# Side-chain replacements in a minibinder against a DUF1877 protein

The target is a DUF1877 domain-containing protein from Cyanophyceae.

Target sequence: MGMTGNYRRISQEKLTELQNHPELINDFLFPAYEADQISELNGSYLDIDKTWHAIHFLLTGTIASGQPPLENVVMGGTPLGDPENPDFDFGPARFLNPSEVKEVSETISKISKAEFQSRFNPSQLVEAEIYPTLVWERGEAELEYLTNHFLGLVKFFQEAAKNREIVLLYIC

Starting binder sequence: RRFRPPTDEEEEEAYEYANEKVVEVLKDFPNLSPQKVKRFVGLYAQSFFERNYGGDFFPRRRR

Computed backbone of the complex, before any changes:
């Protein structure tokens, strides 16, 4: 339920395949199998649930844009496939090359848990209409949930950078 | 089995809201790429529908 932020670590070979065969993108991102089979991706897949917009806002201070590398955690990257493809309700999936992944990893690794949490202001999130709009007044519970997913992103990007991988980002 | 598609009226309401919100966003961010504009239209439509009707505006792509 709701719109979730999703991430994949992939090889350059896989990226090239998807770029040359865009018809494969949808089935690659949305395979038809049970959810527990996704856990066998060995940490190459991350779902940050509905936390993506708030994490973007806490990292960049804006609802819609920002500057690399912080923008690239949630909203940046190069479109994969046709940007005008009607099958993507929130725009196409995007990718970060290994250089961009490394820069993201280094930047967000410097943000401590306490520093991330210090950016949380429920009134700002409500006023900016950060998705999902009805949760921010719950305060501490939502902050803990955001923090756990941000720390998951840090770990995910650290592994991708260590392995010099491509990262795909998509909202679904 | 939680997904029910919006009715035609609900869809029209959601996109009307979303388009108005995106016009406001474009005043502050006039150079958003088409893909980002589409993302915000979808985000505000989903946000409106979720708030007023309690469900998903778009079908989920995973089970």
């Amino acid at each position: 339920m709701g719109m979730t932020g999703n991430y994949r670590r992939i090889s350059q070979e896989k990226l090239t395949e998807l770029q040359n065969h865009p018809e494969l993108i949808n089935d690659f991102l949305f395979p038809a199998y049970e959810a527990d089979q996704i856990s066998e991706l060995n940490g190459s897949y991350l779902d940050i649930d509905k936390t993506w917009h708030a994490i973007h806002f806490l990292l960049t201070g804006t609802i819609a844009s920002g500057q690399p590398p912080l923008e690239n955690v949630v909203m940046g990257g190069t479109p994969l496939g046709d940007p005008e493809n009607p099958d993507f309700d929130f725009g196409p999936a995007r990718f970060l090359n290994p250089s961009e992944v490394k820069e993201v990893s280094e930047t967000i690794s410097k943000i401590s848990k306490a520093e991330f949490q210090s950016r949380f202001n429920p009134s700002q999130l409500v006023e900016a209409e950060i998705y999902p709009t009805l949760v921010w007044e719950r305060g501490e519970a939502e902050l803990e949930y955001l923090t756990n997913h941000f720390l998951g992103l840090v770990k995910f990007f650290q592994e991708a950078a260590k392995n010099r991988e491509i990262v795909l980002l998509y909202i679904c | 089995r939680r997904f029910r598609p919006p009715t035609d009226e609900e869809e029209e309401e959601a996109y009307e809201y979303a388009n108005e919100k995106v016009v406001e966003v474009l005043k502050d961010f006039p150079n958003l790429s088409p893909q980002k504009v589409k993302r915000f239209v979808g985000l505000y439509a989903q946000s409106f529908f979720e708030r007023n009707y309690g469900g998903d505006f778009f079908p989920r792509r995973r089970r």

All structures and binding effects described here are computed predictions, not experimental measurements.

(1) The first variant applies Tyr17→Phe + Leu43→Phe + Glu50→Arg + Phe58→Ile to the starting binder, the initial baseline. Tyr17 hydrogen-bonds to target Glu129, Leu43 lies against target Trp52, His53 and Tyr131, Glu50 bonds to target Lys50 and Tyr131, and Phe58 rests on target Asp89 and Phe90. Versus the baseline, the variant is predicted to bind far worse. No reliable complex emerges. Placing arginine near target Lys50 may cause repulsion, but the replacements cannot be judged separately.

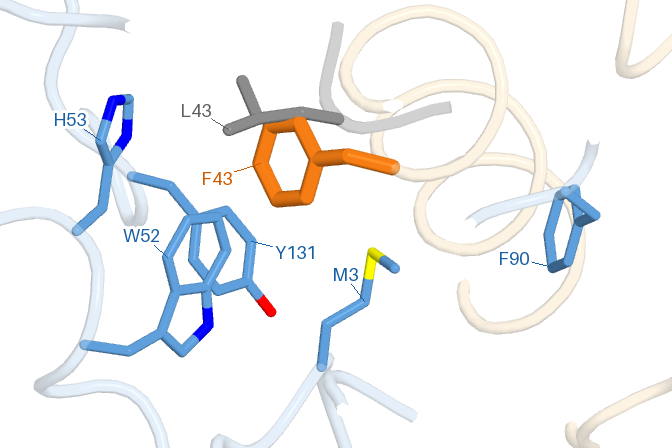
Leu43→Phe, with the old side chain gray, the new one orange, and target Met3, Trp52, His53, Phe90 and Tyr131 blue. Each close-up shows one of several predicted models, with close polar atoms joined by dashes; a bond that most other predictions lack is treated as absent in the text.

(2) Asp56→Ile alters a residue in the binder's C-terminal loop that touches target Met1 and hydrogen-bonds to the backbone of target Gly2. Placed in the baseline, it shifts predicted binding unfavorably. Isoleucine makes no lasting contact, probably because its nonpolar side chain has little to offer the target's polar N-terminal backbone.

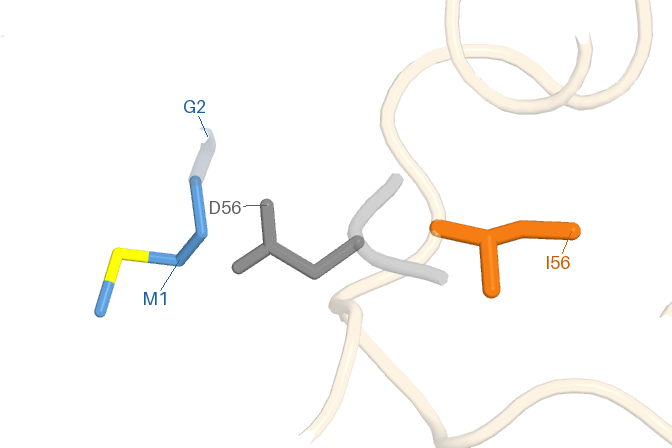
Asp56→Ile beside target Met1 and Gly2.

(3) Gly42→Trp enlarges a residue in the binder's second helix that only grazes target Asp89 and Phe90. The computed result is a large regression from the baseline. The binder has no dependable placement, suggesting that the helix lies too close to the target to admit an indole ring.

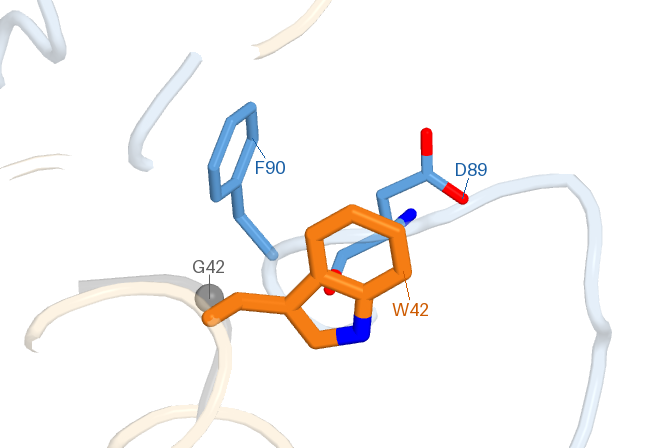
Gly42→Trp beside target Asp89 and Phe90.

(4) Asp56→Ser replaces the loop aspartate that contacts target Met1 and Gly2. The variant is predicted to bind about as well as the baseline and is not retained. Serine only brushes target Met1, and binder Gln46 leaves target Tyr131. However, binder Arg60 takes over the hydrogen bond to target Gly2, which may explain why serine is tolerated better than isoleucine.

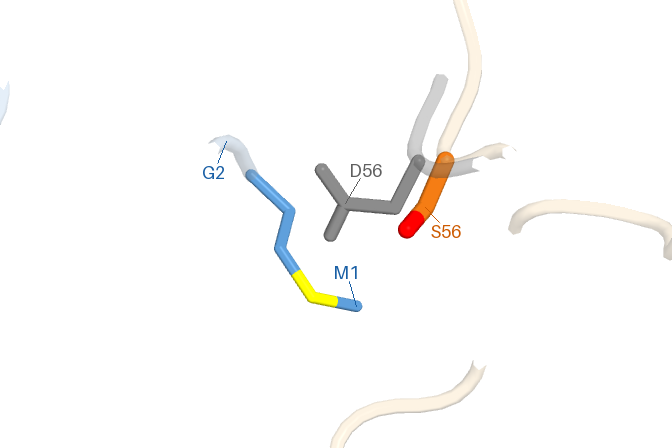
Asp56→Ser beside target Met1 and Gly2.

(5) Phe40→Ile changes a second-helix residue seated on target Ile63, Ala64 and Met75. Introduced into the baseline, it causes a large unfavorable shift in modelled binding. No convincing bound arrangement remains. Although also hydrophobic, isoleucine is shorter and branches next to the backbone, so its shape may fit this patch poorly.

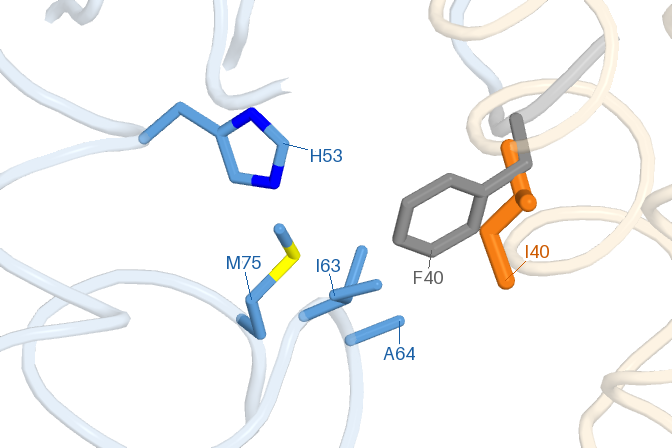
Phe40→Ile with target His53, Ile63, Ala64 and Met75.

(6) Arg51→Lys exchanges a second-helix residue that leans on target Leu134. The prediction is essentially no change from the baseline, which keeps arginine. Lysine makes the same contact, presumably because both side chains have a long aliphatic stem.

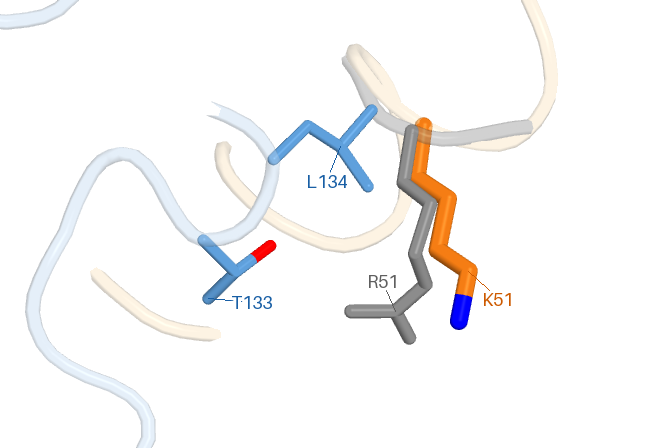
Arg51→Lys beside target Thr133 and Leu134.

(7) Glu50→Met replaces the second-helix glutamate that forms a salt bridge with target Lys50 and both touches and hydrogen-bonds to target Tyr131. Versus the baseline, it is expected to bind worse. Methionine moves onto target Pro132 and Leu134, and binder Phe58 leaves target Asp89 and Phe90. New contacts from binder Gln35 to target Pro83 and binder Lys36 to target Ala64 apparently do not repay these losses.

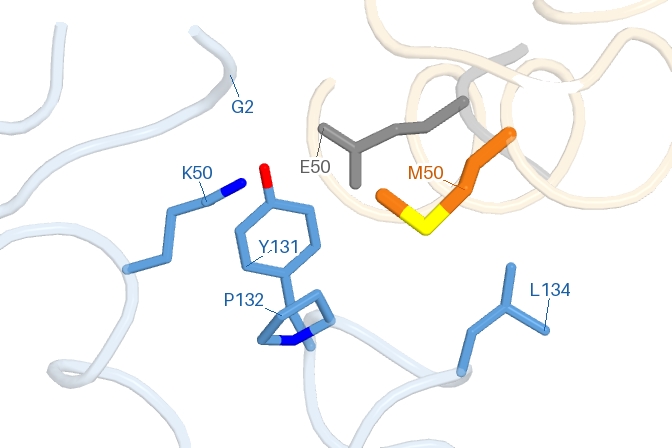
Glu50→Met with target Gly2, Lys50, Tyr131, Pro132 and Leu134.

(8) Gln35→Tyr alters a residue early in the second helix that contacts target Pro92. Placed in the baseline, it shifts predicted binding favorably and is carried forward. Tyrosine spans target Pro79, Pro83 and Pro92, and the good fit of aromatic faces against proline rings probably explains the gain. Binder Arg39 also acquires a hydrogen bond to the backbone of target Met75, although some packing on target Ile63 and His53 is lost.

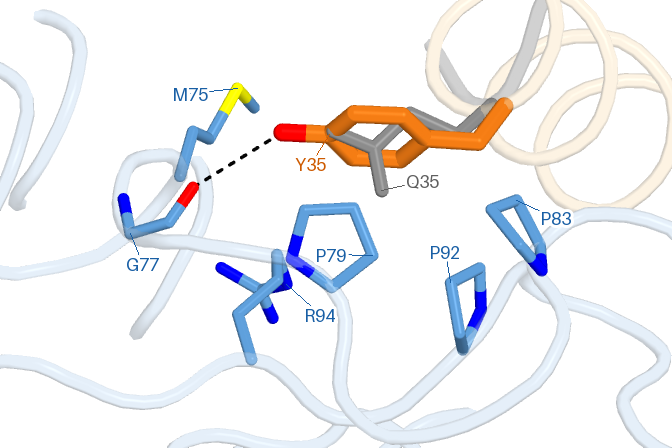
Gln35→Tyr with target Met75, Gly77, Pro79, Pro83, Pro92 and Arg94.

(9) Glu50→Pro replaces the binder's partner for target Lys50 and Tyr131. The modelled outcome is a large regression from the baseline. No trustworthy pose is found. Proline lacks both the carboxylate and a backbone amide hydrogen, so it may disturb the helix as well as the polar contacts.

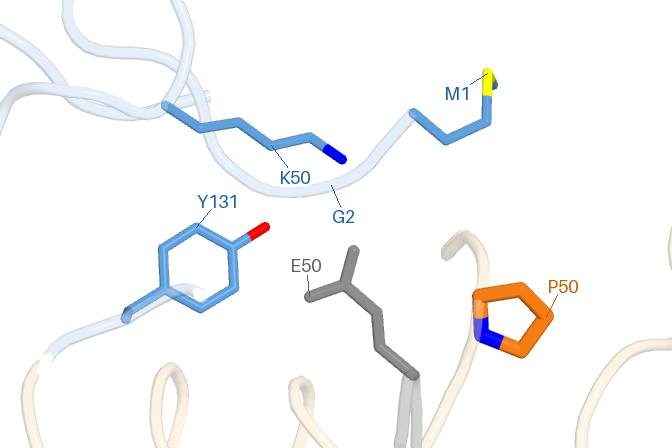
Glu50→Pro, laid onto the baseline pose, with target Met1, Gly2, Lys50 and Tyr131.

(10) The next variant is Glu50→Asn + Arg51→Lys + Arg62→Lys + Arg63→Trp. In the binder, Glu50 engages target Lys50 and Tyr131, Arg51 touches target Leu134, Arg62 skims target Phe30 and Tyr33, and the terminal Arg63 has no regular partner. Versus the baseline, the variant is predicted to bind far worse. Its position on the target is uncertain. Loss of Glu50 is a plausible contributor, given variants 7 and 9, whereas Arg51→Lys alone is neutral in variant 6.

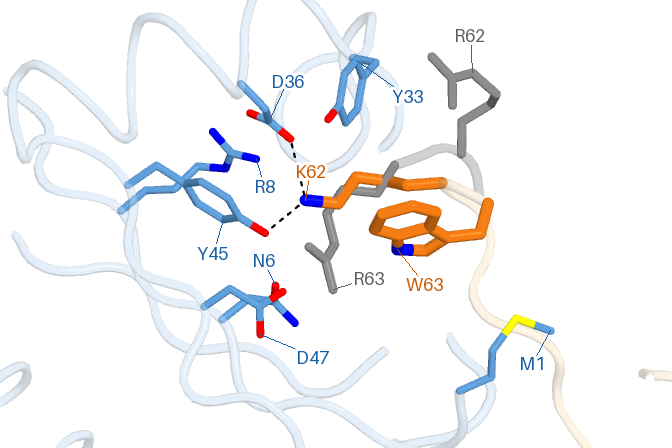
Arg62→Lys + Arg63→Trp with target residues including Asn6, Tyr33, Tyr45 and Asp47.

(11) Glu50→Leu puts a helix-compatible, nonpolar residue in place of the glutamate bonded to target Lys50 and Tyr131. In the baseline, it produces a large unfavorable shift in computed binding. No reliable interface forms. Since methionine also suits helices yet fares poorly, the polar contacts seem to matter here, although the contacts do not explain why leucine costs more.

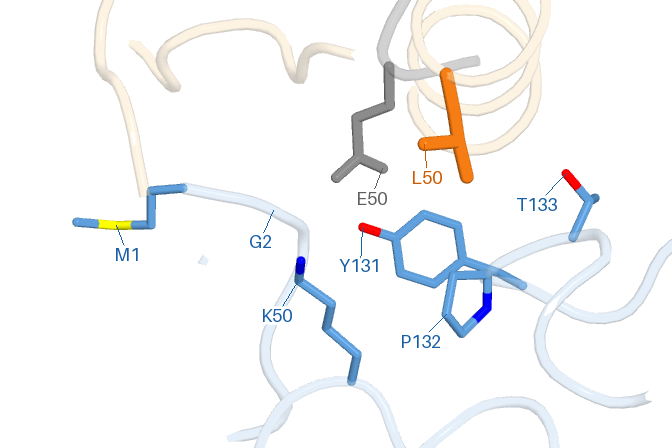
Glu50→Leu with target residues including Lys50, Tyr131, Pro132 and Thr133.

(12) Leu43→Met + Tyr44→Leu + Arg60→Glu + Arg63→His alters the binder's second helix and tail. Leu43 sits against target Met3 and Trp52, Tyr44 grazes target Ile63, Arg60 brushes target Met1 and Gly2, and Arg63 is unengaged. The prediction is a large regression from the baseline. Without a credible pose, the cause cannot be traced to any one replacement.

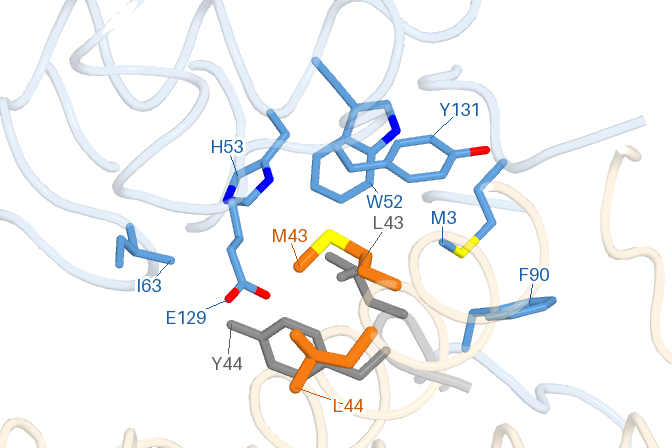
Leu43→Met + Tyr44→Leu with target residues including Met3, Trp52, His53 and Ile63.

(13) Lys38→Arg + Phe58→Tyr + Arg62→Phe + Arg63→Leu also spans helix and tail. Lys38 hydrogen-bonds to the backbone of target Asn85, Phe58 covers target Asp89 and Phe90, Arg62 skims target Phe30 and Tyr33, and Arg63 has no stable contact. Versus the baseline, the variant is expected to bind worse. The binder shifts, and its Arg38 bonds to target Glu84 and the backbone of target Pro83. Binder Tyr58 merely grazes target Met1, while the two hydrophobic end residues find no partner. A looser tail may outweigh the new salt bridge.

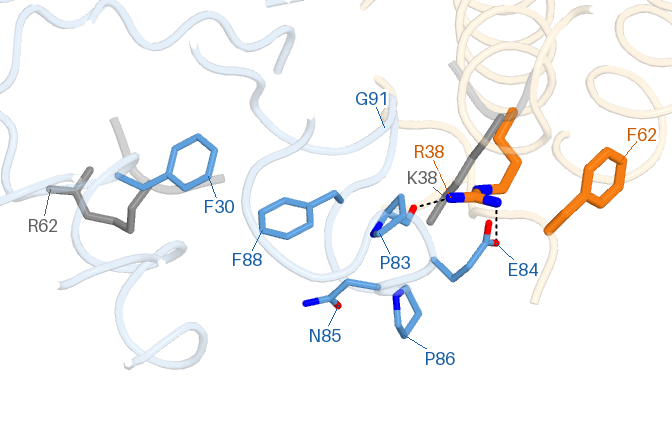
Lys38→Arg + Arg62→Phe with target residues including Phe30, Pro83, Glu84 and Asn85.

(14) Phe40→Met replaces the ring that now rests on target Ala64 and Met75. Placed in the baseline, it shifts modelled binding favorably and is kept. Methionine retains only the Ala64 contact, but binder Lys38, Arg39 and Leu43 gain packing on target Asp89, Ile171 and His53, respectively. A flexible, unbranched chain may let the helix settle in a way that neither phenylalanine nor isoleucine allows.

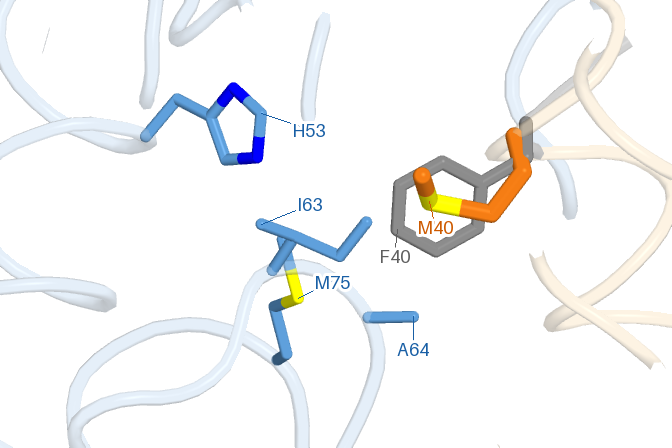
Phe40→Met with target His53, Ile63, Ala64 and Met75.

(15) Glu11→Arg + Arg39→Ile + Gly42→Ala + Ser47→Asn involves both binder helices. Glu11 has no steady partner. Arg39 lies on target Met75, Phe90 and Ile171 and bonds to the Met75 backbone, but is close to the like-charged target Arg94. Gly42 scarcely reaches the target, and Ser47 touches target Tyr131. The computed result is an improvement, and the variant becomes the baseline. Binder Ile39 fits against target Trp52, Met75 and Ile171, and Ala42 meets target Met3 and Phe90. Binder Asn47 hydrogen-bonds to the backbone of target Glu129 and Thr133, while Arg11 stays unengaged. Relieved repulsion, a filled gap and added hydrogen bonds may all contribute, though none is isolated. The gain comes despite loss of the salt bridge between binder Glu50 and target Lys50.

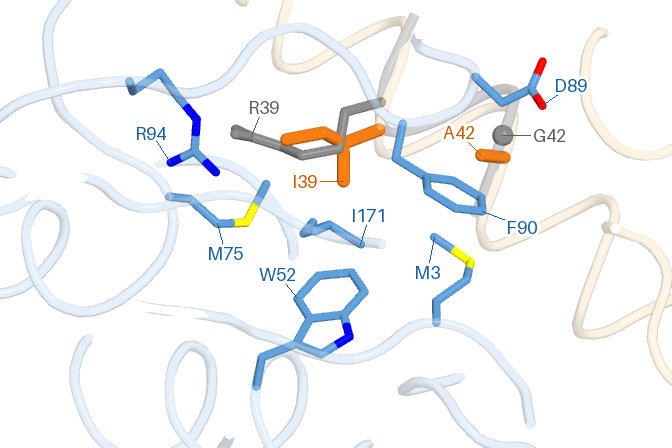
Arg39→Ile + Gly42→Ala with target residues including Met3, Trp52, Met75, Phe90, Arg94 and Ile171.

(16) Tyr35→Phe + Lys38→Arg + Tyr44→Ala + Arg51→Met runs along the second helix. Tyr35 now hydrogen-bonds to the target backbone at Met75 and Gly77, and Lys38 does so at Asn85 and Phe88. Binder Tyr44 touches target Glu129, with which binder Arg51 forms a salt bridge. Versus the baseline, the variant is predicted to bind worse. Binder Phe35 still packs and Arg38 keeps the backbone bonds, but Ala44 loses contact and Met51 turns to target Leu134. Losing the hydroxyl of binder Tyr35 and the contacts around target Glu129 probably contributes.

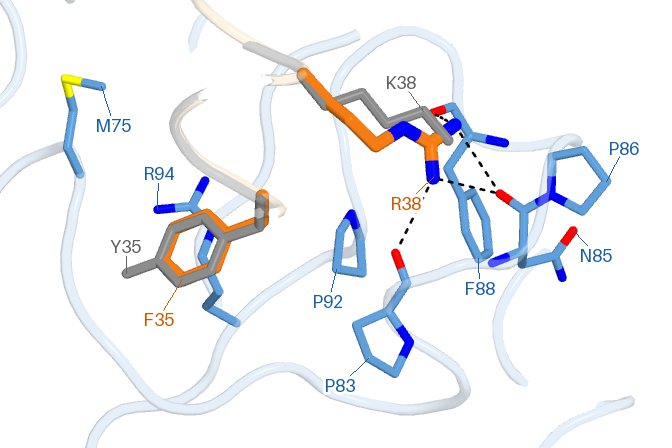
Tyr35→Phe + Lys38→Arg with target residues including Met75, Pro83, Asn85, Phe88 and Pro92.

(17) Ala42→Gly + Leu43→Met + Gln46→Arg + Arg51→Lys alters the same helix. The first three residues cluster around target Met3, reaching target Trp52, His53, Phe90 and Tyr131 between them, while Arg51 pairs with target Glu129. Placed in the baseline, the set shifts predicted binding unfavorably. Binder Met43 and Arg46 keep their predecessors' partners, but Gly42 hardly touches the target and Lys51 forms no salt bridge. These two losses are the likeliest causes. In variant 6, where Arg51→Lys is neutral, there is no such bridge to lose.

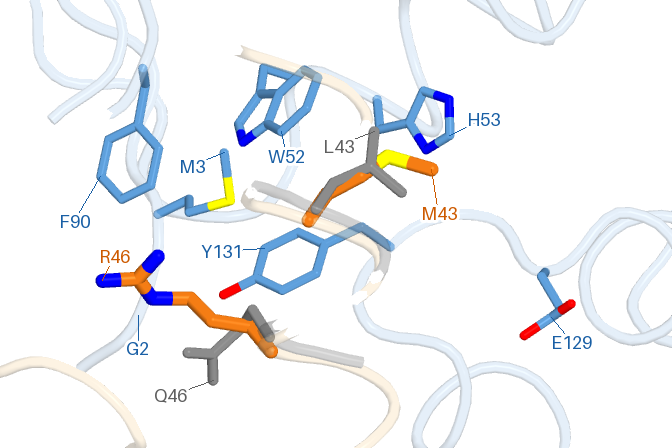
Leu43→Met + Gln46→Arg with target residues including Met3, Trp52, His53 and Tyr131.

(18) Phe29→Asn + Leu32→Ile + Lys38→Met + Phe58→Asn mainly affects binder loops. Between the helices, Phe29 covers target Thr62, Ile63 and Ser65, and Leu32 meets target Ala64. Lys38 bonds to the backbone of target Asn85 and Phe88, and Phe58 rests on target Asp89 and Phe90. The modelled outcome is a regression from the baseline. Binder Asn29 hydrogen-bonds to target Ser65, Ile32 only brushes target Ala64, Met38 touches just target Gly91, and Asn58 keeps only target Phe90. New polar contacts, including a salt bridge from binder Arg60 to target Asp89, apparently cannot offset the lost packing and backbone bonds.

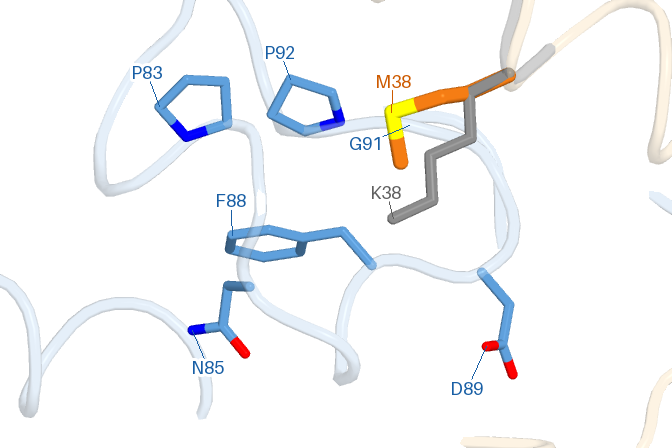
Lys38→Met with target Pro83, Asn85, Phe88, Asp89, Gly91 and Pro92.

The best design overall is variant 15, which carries Glu11→Arg + Gln35→Tyr + Arg39→Ile + Phe40→Met + Gly42→Ala + Ser47→Asn. It is predicted to bind far better than the starting binder, with a confidently modelled interface.

Final binder sequence: RRFRPPTDEEREEAYEYANEKVVEVLKDFPNLSPYKVKIMVALYAQNFFERNYGGDFFPRRRR

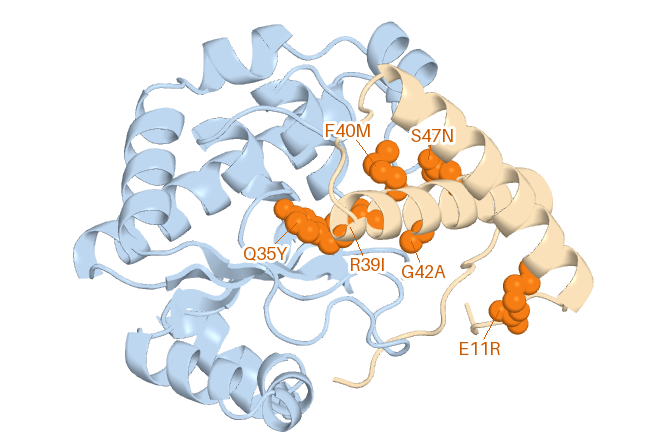
The final complex, with the target pale blue, the binder pale orange and side chains that differ from the start as orange spheres.

The predictions favor an interface carried by the binder's second helix, with a closely fitted nonpolar center. The clearest evidence, from single replacements, supports tyrosine at binder position 35 against the target's prolines and flexible methionine at 40 beside target Ala64. Combined replacements support isoleucine at 39, alanine at 42 and leucine at 43, facing target Met3, Trp52, Met75, Phe90 and Ile171.

Around this center, the favored binder uses Lys38, Asn47 and Asp56 to hydrogen-bond to the target backbone, and gathers Tyr17, Lys21, Tyr44 and Arg51 around target Glu129. Its loops retain phenylalanine at 29 and 58 for packing. Glutamate remains the safest choice at binder position 50, since every variant replacing it is predicted to bind worse, although its salt bridge is absent from the final model.

The predictions argue against tryptophan at binder position 42, isoleucine at 40 or 56, and proline at 50. More tentatively, they disfavor a positive charge at 39 beside target Arg94, and the exchange of the loop phenylalanines for small polar residues.